Researcher: The target is an (S)-ureidoglycine aminohydrolase cupin domain-containing protein from unclassified Elusimicrobiota, possibly just one domain of it: MEIKVIKADKALVKELGMDSWPVWESPVTEFDWHYDDNETCLFLEGSVTVKNGASETAIEAGDIAVFPKGLACRWQVHKAVKKHYFFGPVAEKLAAR

The starting antibody Fv is: VH: QVQLVQSGAEVKKPGSSVKVSCKASGGTSAYLYISWVRQAPGQGLEWMGWIKELSDKTNYAQKFQGRVIITADESSNTAYMELNSLKSEDTAVYYCAKIHESDTIFGPSYPGLYLAIWGQGTMVTVSS VL: DIVLTQTPLSLPVSLGDQASISCRSSQSLLDSNGNNYLHWYLQKPGQSPKLLIYKASNRDSGVPDRFSGSGSGTDFTLKISRVEAEDLGVYFCSQVDEDGRFTFGAGTKLELK

Computed backbone of the complex, before any changes:
Amino acid sequence: MEIKVIKADKALVKELGMDSWPVWESPVTEFDWHYDDNETCLFLEGSVTVKNGASETAIEAGDIAVFPKGLACRWQVHKAVKKHYFFGPVAEKLAAR
Amino acid sequence: QVQLVQSGAEVKKPGSSVKVSCKASGGTSAYLYISWVRQAPGQGLEWMGWIKELSDKTNYAQKFQGRVIITADESSNTAYMELNSLKSEDTAVYYCAKIHESDTIFGPSYPGLYLAIWGQGTMVTVSS
Amino acid sequence: DIVLTQTPLSLPVSLGDQASISCRSSQSLLDSNGNNYLHWYLQKPGQSPKLLIYKASNRDSGVPDRFSGSGSGTDFTLKISRVEAEDLGVYFCSQVDEDGRFTFGAGTKLELK
Repeated sequence: MEIKVIKADKALVKELGMDSWPVWESPVTEFDWHYDDNETCLFLEGSVTVKNGASETAIEAGDIAVFPKGLACRWQVHKAVKKHYFFGPVAEKLAAR
Repeated sequence: QVQLVQSGAEVKKPGSSVKVSCKASGGTSAYLYISWVRQAPGQGLEWMGWIKELSDKTNYAQKFQGRVIITADESSNTAYMELNSLKSEDTAVYYCAKIHESDTIFGPSYPGLYLAIWGQGTMVTVSS
Repeated sequence: DIVLTQTPLSLPVSLGDQASISCRSSQSLLDSNGNNYLHWYLQKPGQSPKLLIYKASNRDSGVPDRFSGSGSGTDFTLKISRVEAEDLGVYFCSQVDEDGRFTFGAGTKLELK
């Protein structure tokens, strides 16, 4: 299962309106998660490792991450996270990358 | 944890300008969201404005509109406040503070903002 | 424009006293979800302000439980159940309006008799 991670830039953030998306916070913690829909995130603070089977994906502040619908994973939050998030179809510019 | 370190004290003449820096360090935040607040000797707190670096959005108090310029430099993780046309009544301690933007369901909400972490303050003295 | 009126402006106490500080808003700070967007800061002598209470009643991390915030709508109270020397200073209430503009009350100086 593929988690897409790219470095955000301000032009992309503004074009997609990510600043208008709701905000989520998490303390340092670990939890299992299953995605019933795609989630696109802009990480504002913190760092996390997301495990799906044998794969590990590191994500940190300044990253855009896309979690595909159907993903089953474990989050390991290393530094308290703050992110903008959106559930739904993945923007074409993120899908092409 | 996150610390805000401000530039040193300044002595200025009336009519000049001052630019105070506020460097964020020790945190994991990718983008600055910084408010500026001043306090004249023996007086209360007076909000000047803020910048949200993520969107390059600024908001200035009406009293300072036209005299204050608030900027942020992503590469140096530093916010700046420039106050022009200084007068003696601008003598004050100038604080930067990190804005906390908490959990939301429908998008960001301004009333939910608060000033979570404050810099040490920068004394600006305006005298002839 | 929203005006925050703090009373009293000066509150002389003895150590161990209970203290109560009022903040009144010219407009309701209660939203449709039940949040009251009134915040409290403490500025100790010679120091920067520090967050004490957010959203009327939530203590910031590390704030002792002798501090409690209460109130709703337009009337808010900060209480200290037993004043200690480290609690002396100036207490400010604050709000942010729908346009993102911050305001502060004039402050209440908690000082020894």

Modeller: All structures and binding outcomes here are computed, not measured.

Researcher: Numbering sequentially along the heavy chain (HC) and light chain (LC), what's the verdict on HC Y31→S + G107→V, in CDR-H1 and CDR-H3?

Modeller: Neither old residue has known contacts, since the starting antibody can't be placed reliably on the target. The verdict is unfavourable, with weaker predicted binding. The variant can't be placed either, so we keep the start as the parent sequence.

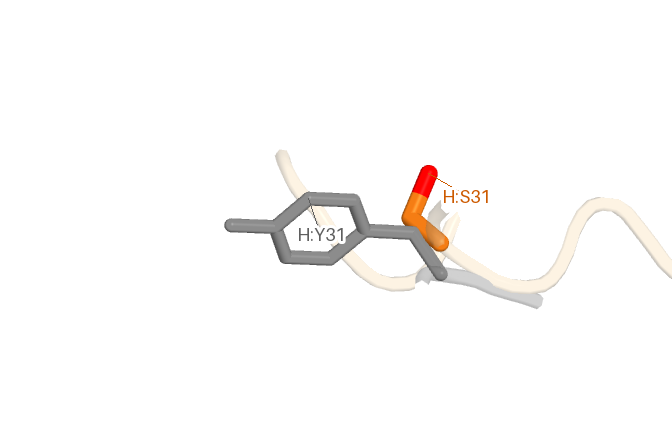
HC Y31→S, overlaid, with no target residue in range; close-ups show old side chains in gray, new ones in orange and target residues in blue. Throughout, dashed lines are the polar contacts of just the one model drawn; a bond that most other predictions lack is treated as absent in the text.

Researcher: Would HC K52→T, in CDR-H2, be a gain or a loss?

Modeller: A predicted loss. Threonine removes a long, positive side chain, but with neither version docking convincingly, the cause is unclear.

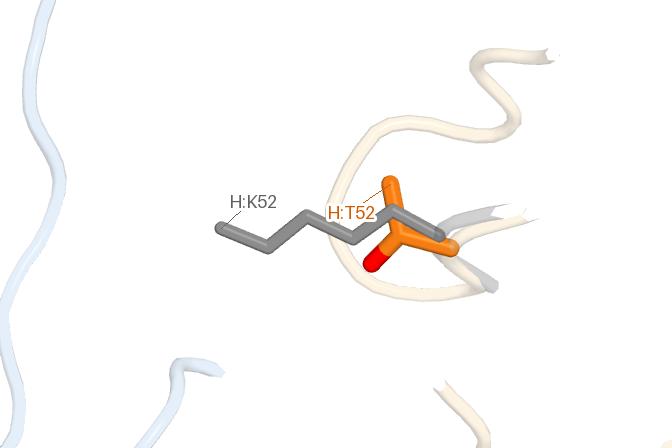
HC K52→T, overlaid, with no target residue close enough to draw.

Researcher: Does HC Y31→L + I105→V, in CDR-H1 and CDR-H3, make this a weaker binder?

Modeller: Yes, weaker in the model. Both side chains shrink, and there are still no dependable contacts to interpret.

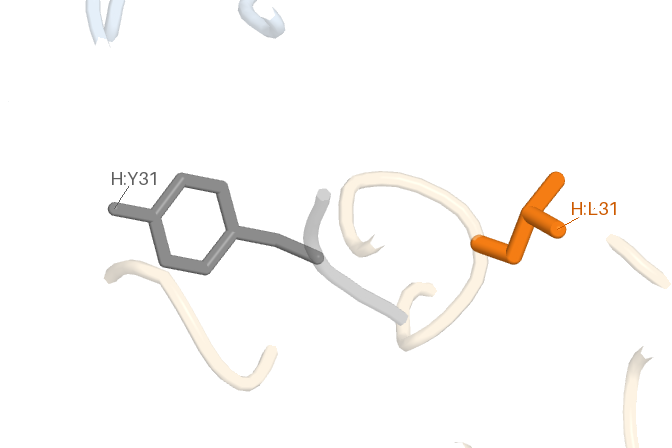
HC Y31→L, overlaid, with no target residue nearby.

Researcher: What verdict would you give HC S55→L, in CDR-H2?

Modeller: Unfavourable; predicted binding goes down. A small hydroxyl gives way to a hydrophobic branch, and the placement stays uncertain.

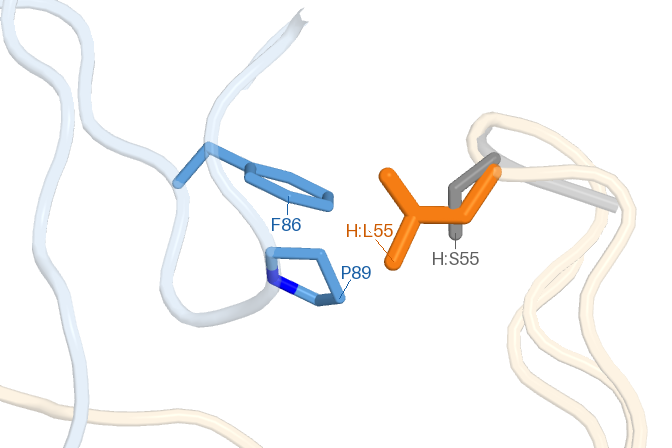
HC S55→L, overlaid, with target F86 and P89.

Researcher: Assess whether HC T104→R, in CDR-H3, damages binding.

Modeller: It does; computed binding suffers. Arginine adds length and charge without settling the antibody onto a site.

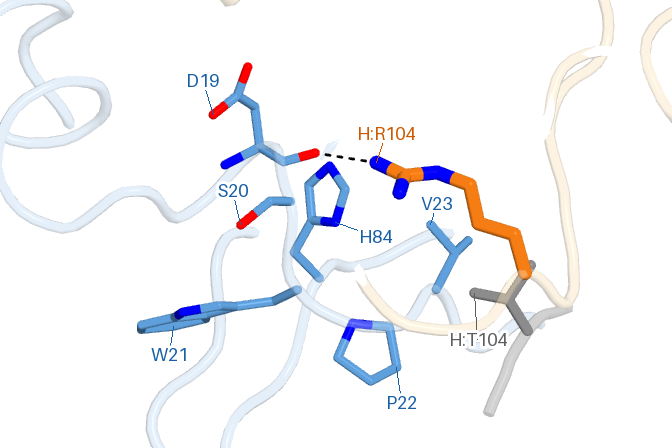
HC T104→R with target D19 through V23, and H84.

Researcher: What's the verdict on HC Y31→I + G107→L?

Modeller: Unfavourable, with weaker predicted binding and no trustworthy pose. All three variants replacing HC Y31 fare worse, but each carries a second replacement, so the tyrosine's role isn't isolated.

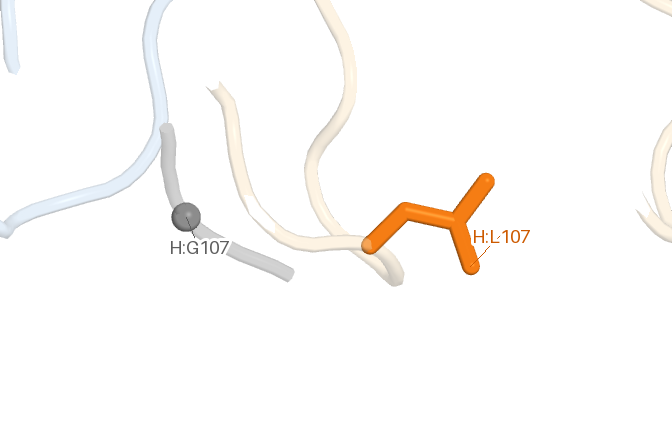
HC G107→L, overlaid, with no target residue within reach.

Researcher: Would HC L54→V + S109→K, in CDR-H2 and CDR-H3, be a gain or a loss? Neither old residue has an established partner.

Modeller: A large predicted gain, and this becomes the parent sequence. A defined pose appears, with HC V54 against target L42 and L44, while HC K109 makes no consistent contact. A compact hydrophobic side chain plausibly suits those strand leucines, though the two replacements can't be credited separately.

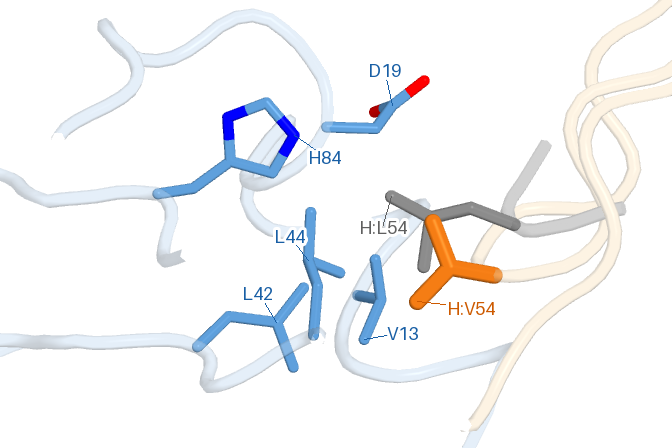
HC L54→V with target V13, D19, L42, L44 and H84.

Researcher: HC E53 in CDR-H2 grazes target K10. HC D103 in CDR-H3 rests against target E25, forming hydrogen bonds that involve backbone, despite their like charges. Does HC E53→P + D103→K weaken binding?

Modeller: Yes, it's predicted to be much weaker, and the pose becomes unreliable. Lysine looks like the better charge match for E25, but aspartate's hydrogen-bond geometry may matter more. Alternatively, proline may distort CDR-H2.

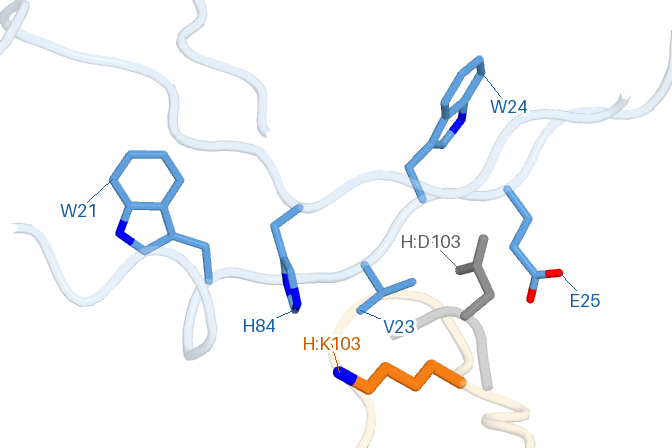
HC D103→K on the earlier pose, with target W21, V23, W24, E25 and H84.

Researcher: In CDR-H3, HC E101 lies against target V23 and has a backbone hydrogen bond to target K82, while HC S102 only brushes target V23 and E25. What verdict would you give HC E101→T + S102→R?

Modeller: Unfavourable; predicted binding drops sharply, leaving no clear pose. Threonine may fail to reproduce glutamate's fit, or arginine may crowd the loop.

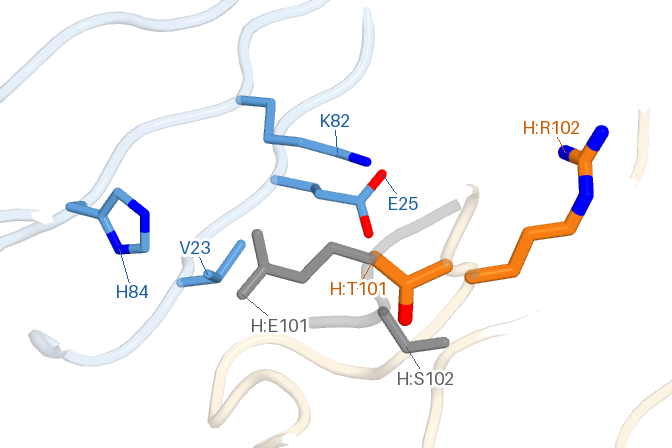
HC E101→T + S102→R on the earlier pose, with target V23, E25, K82 and H84.

Researcher: HC I105 sits against target W24. Assess whether HC I105→D damages binding.

Modeller: It doesn't; predicted binding improves, and we carry it forward. The aspartate has no lasting target contact, but HC T104 now presses against target V23, and HC K109 against target S20. Giving up one hydrophobic contact may let CDR-H3 seat better overall.

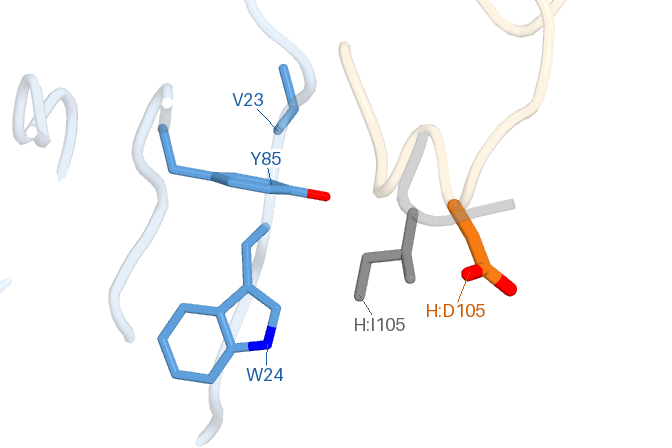
HC I105→D with target V23, W24 and Y85.

Researcher: HC S55 nestles against target D19 and hydrogen-bonds to it, while HC S102 still just skims target V23 and E25. What's the verdict on HC S55→G + S102→A?

Modeller: Unfavourable, with far weaker modelled binding. The pose shifts: HC G55 grazes target L44, and HC A102 has no stable partner. HC K52, V54 and D56 lose packing against target D19, L42 and K10, respectively. Losing the hydroxyl that holds D19 may loosen CDR-H2, though the alanine could contribute.

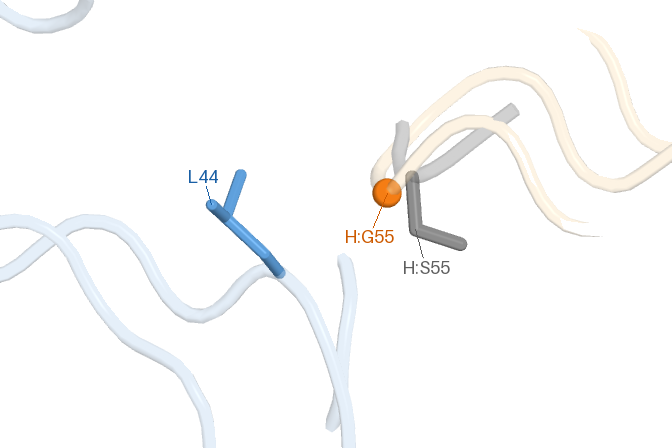
HC S55→G, overlaid, with target L44.

Researcher: HC K52 lies along target D19 and hydrogen-bonds to its backbone and to target H84. HC S55 also holds D19. Would HC K52→R + S55→R be a gain or a loss?

Modeller: A large predicted loss, with no credible pose. Positive charge should suit an aspartate, but two bulky arginines may not fit this hydrogen-bond network.

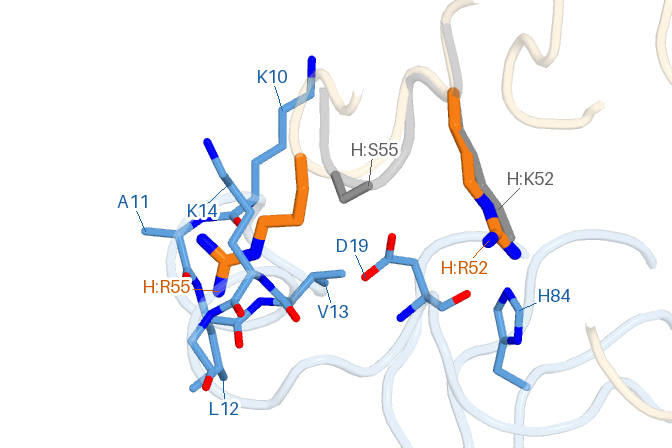
HC K52→R + S55→R on the earlier pose, with target residues including K10, K14, D19 and H84.

Researcher: HC T104 contacts target V23 and makes two hydrogen bonds to its backbone. HC K109 touches and hydrogen-bonds to target S20. Does HC T104→W + K109→Y make a weaker binder?

Modeller: Yes, far weaker by prediction. HC W104 leans on target W24 and E25, and HC Y109 on target S20 and H84, but the old hydrogen bonds go. So do those from HC K52 to target H84 and HC E101 to target K82, along with HC V54's contact with target L44. New contacts, including HC Y33 to target H84, don't compensate. The rings probably push the loops out of register.

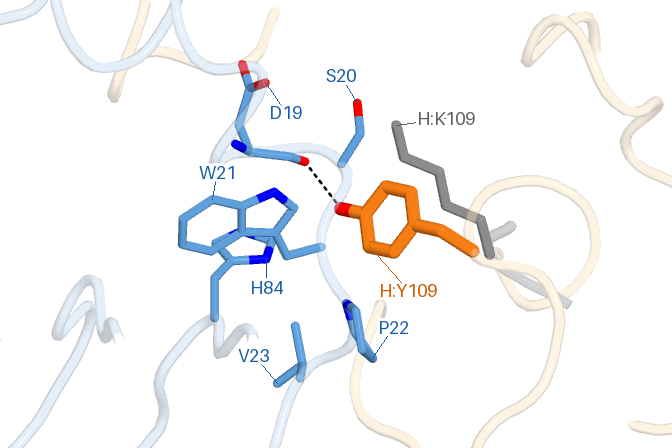
HC K109→Y with target D19 through V23, and H84.

Researcher: HC V54 fits against target L42 and L44. What verdict would you give HC V54→I?

Modeller: Unfavourable; computed binding goes down. Isoleucine keeps L42 but trades L44 for target V13. One extra carbon seems to spoil the fit, consistent with valine's appearance in the earlier gain over leucine.

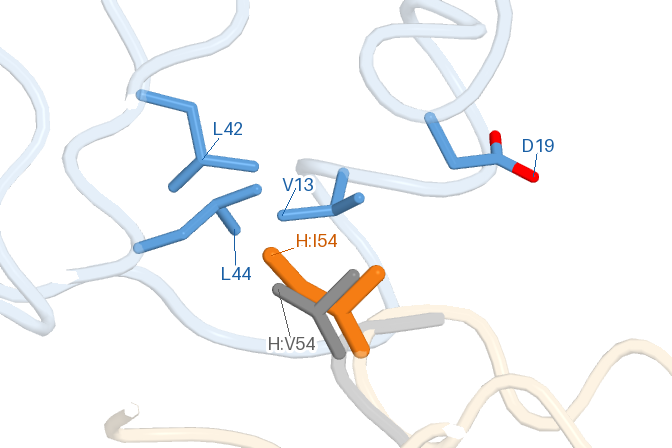
HC V54→I with target V13, D19, L42 and L44.

Researcher: HC Y33 in CDR-H1 has no regular partner, and HC K57 in CDR-H2 only just reaches target D19 and S20. Assess whether HC Y33→F + K57→R damages binding.

Modeller: It doesn't; predicted binding improves, giving a new parent sequence. HC R57 forms a salt bridge with target D19 and a hydrogen bond to target K14's backbone, while HC F33 stays unengaged. HC S55 gains contact with K14, and framework HC E74 pairs with target K10, though HC D56 loses packing there. Arginine's branched head can serve two partners, a likely explanation, although phenylalanine may help indirectly.

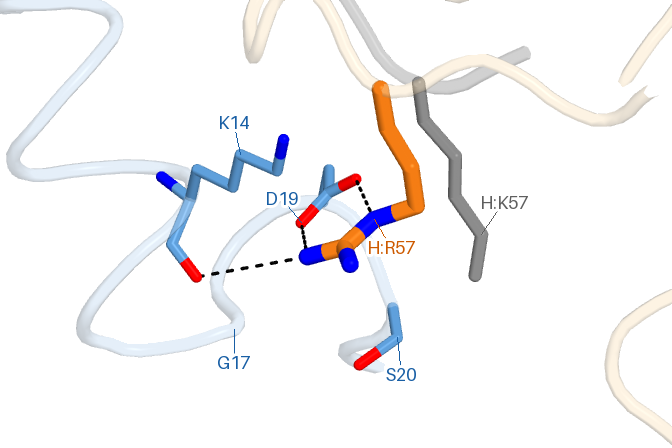
HC K57→R with target K14, G17, D19 and S20.

Researcher: HC K52 still links target D19 and H84, and HC S102 remains in light contact with target V23 and E25. What's the verdict on HC K52→S + S102→T?

Modeller: Unfavourable, with much weaker predicted binding and no dependable pose, so the parent sequence stays. Serine is probably too short to span D19 and H84, but threonine's added branch could also interfere.

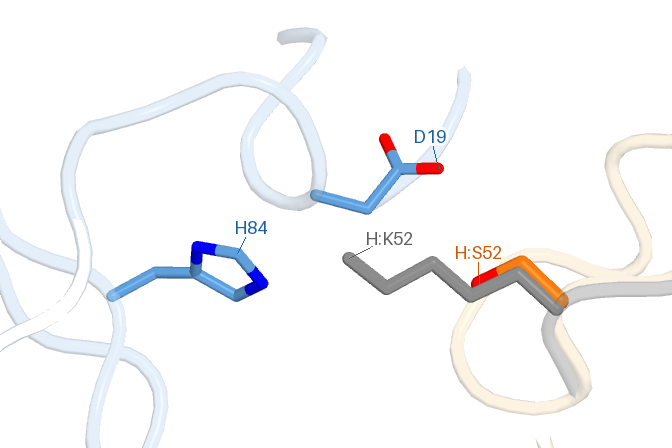
HC K52→S with target D19 and H84.

Researcher: Which design is best overall?

Modeller: The one carrying HC Y33→F + L54→V + K57→R + I105→D + S109→K, with LC unchanged. It has a confidently modelled interface and far better predicted binding than the start: VH: QVQLVQSGAEVKKPGSSVKVSCKASGGTSAYLFISWVRQAPGQGLEWMGWIKEVSDRTNYAQKFQGRVIITADESSNTAYMELNSLKSEDTAVYYCAKIHESDTDFGPKYPGLYLAIWGQGTMVTVSS VL: DIVLTQTPLSLPVSLGDQASISCRSSQSLLDSNGNNYLHWYLQKPGQSPKLLIYKASNRDSGVPDRFSGSGSGTDFTLKISRVEAEDLGVYFCSQVDEDGRFTFGAGTKLELK

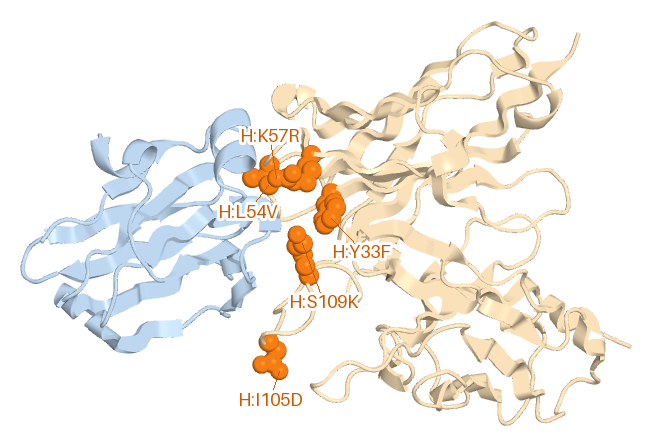
The final complex, with the target pale blue, the binder pale orange and side chains that differ from the start as orange spheres.

Researcher: What does this target want from a binder?

Modeller: The predictions favour an interface carried by HC. Target L42 and L44 suit a compact hydrophobic residue, HC V54, with HC Y31 also covering L44. Alongside, HC A30 pairs with L44's backbone and HC T28 hydrogen-bonds to target E45.

Target D19 suits hydrogen-bond donors of differing reach: HC K52, S55 and R57. Target K10 takes acidic partners, HC E53, D56 and E74. In CDR-H3, HC E101, D103 and T104 follow target V23, E25 and K82, while HC K109 meets target S20. At HC 105, aspartate is preferred to isoleucine despite having no steady contact.

The predictions discourage enlarging HC V54. On less direct evidence, largely from paired replacements, they also discourage replacing HC K52, S55 or S102, putting aromatic rings at HC 104 and 109, and choosing residues by charge without regard to fit.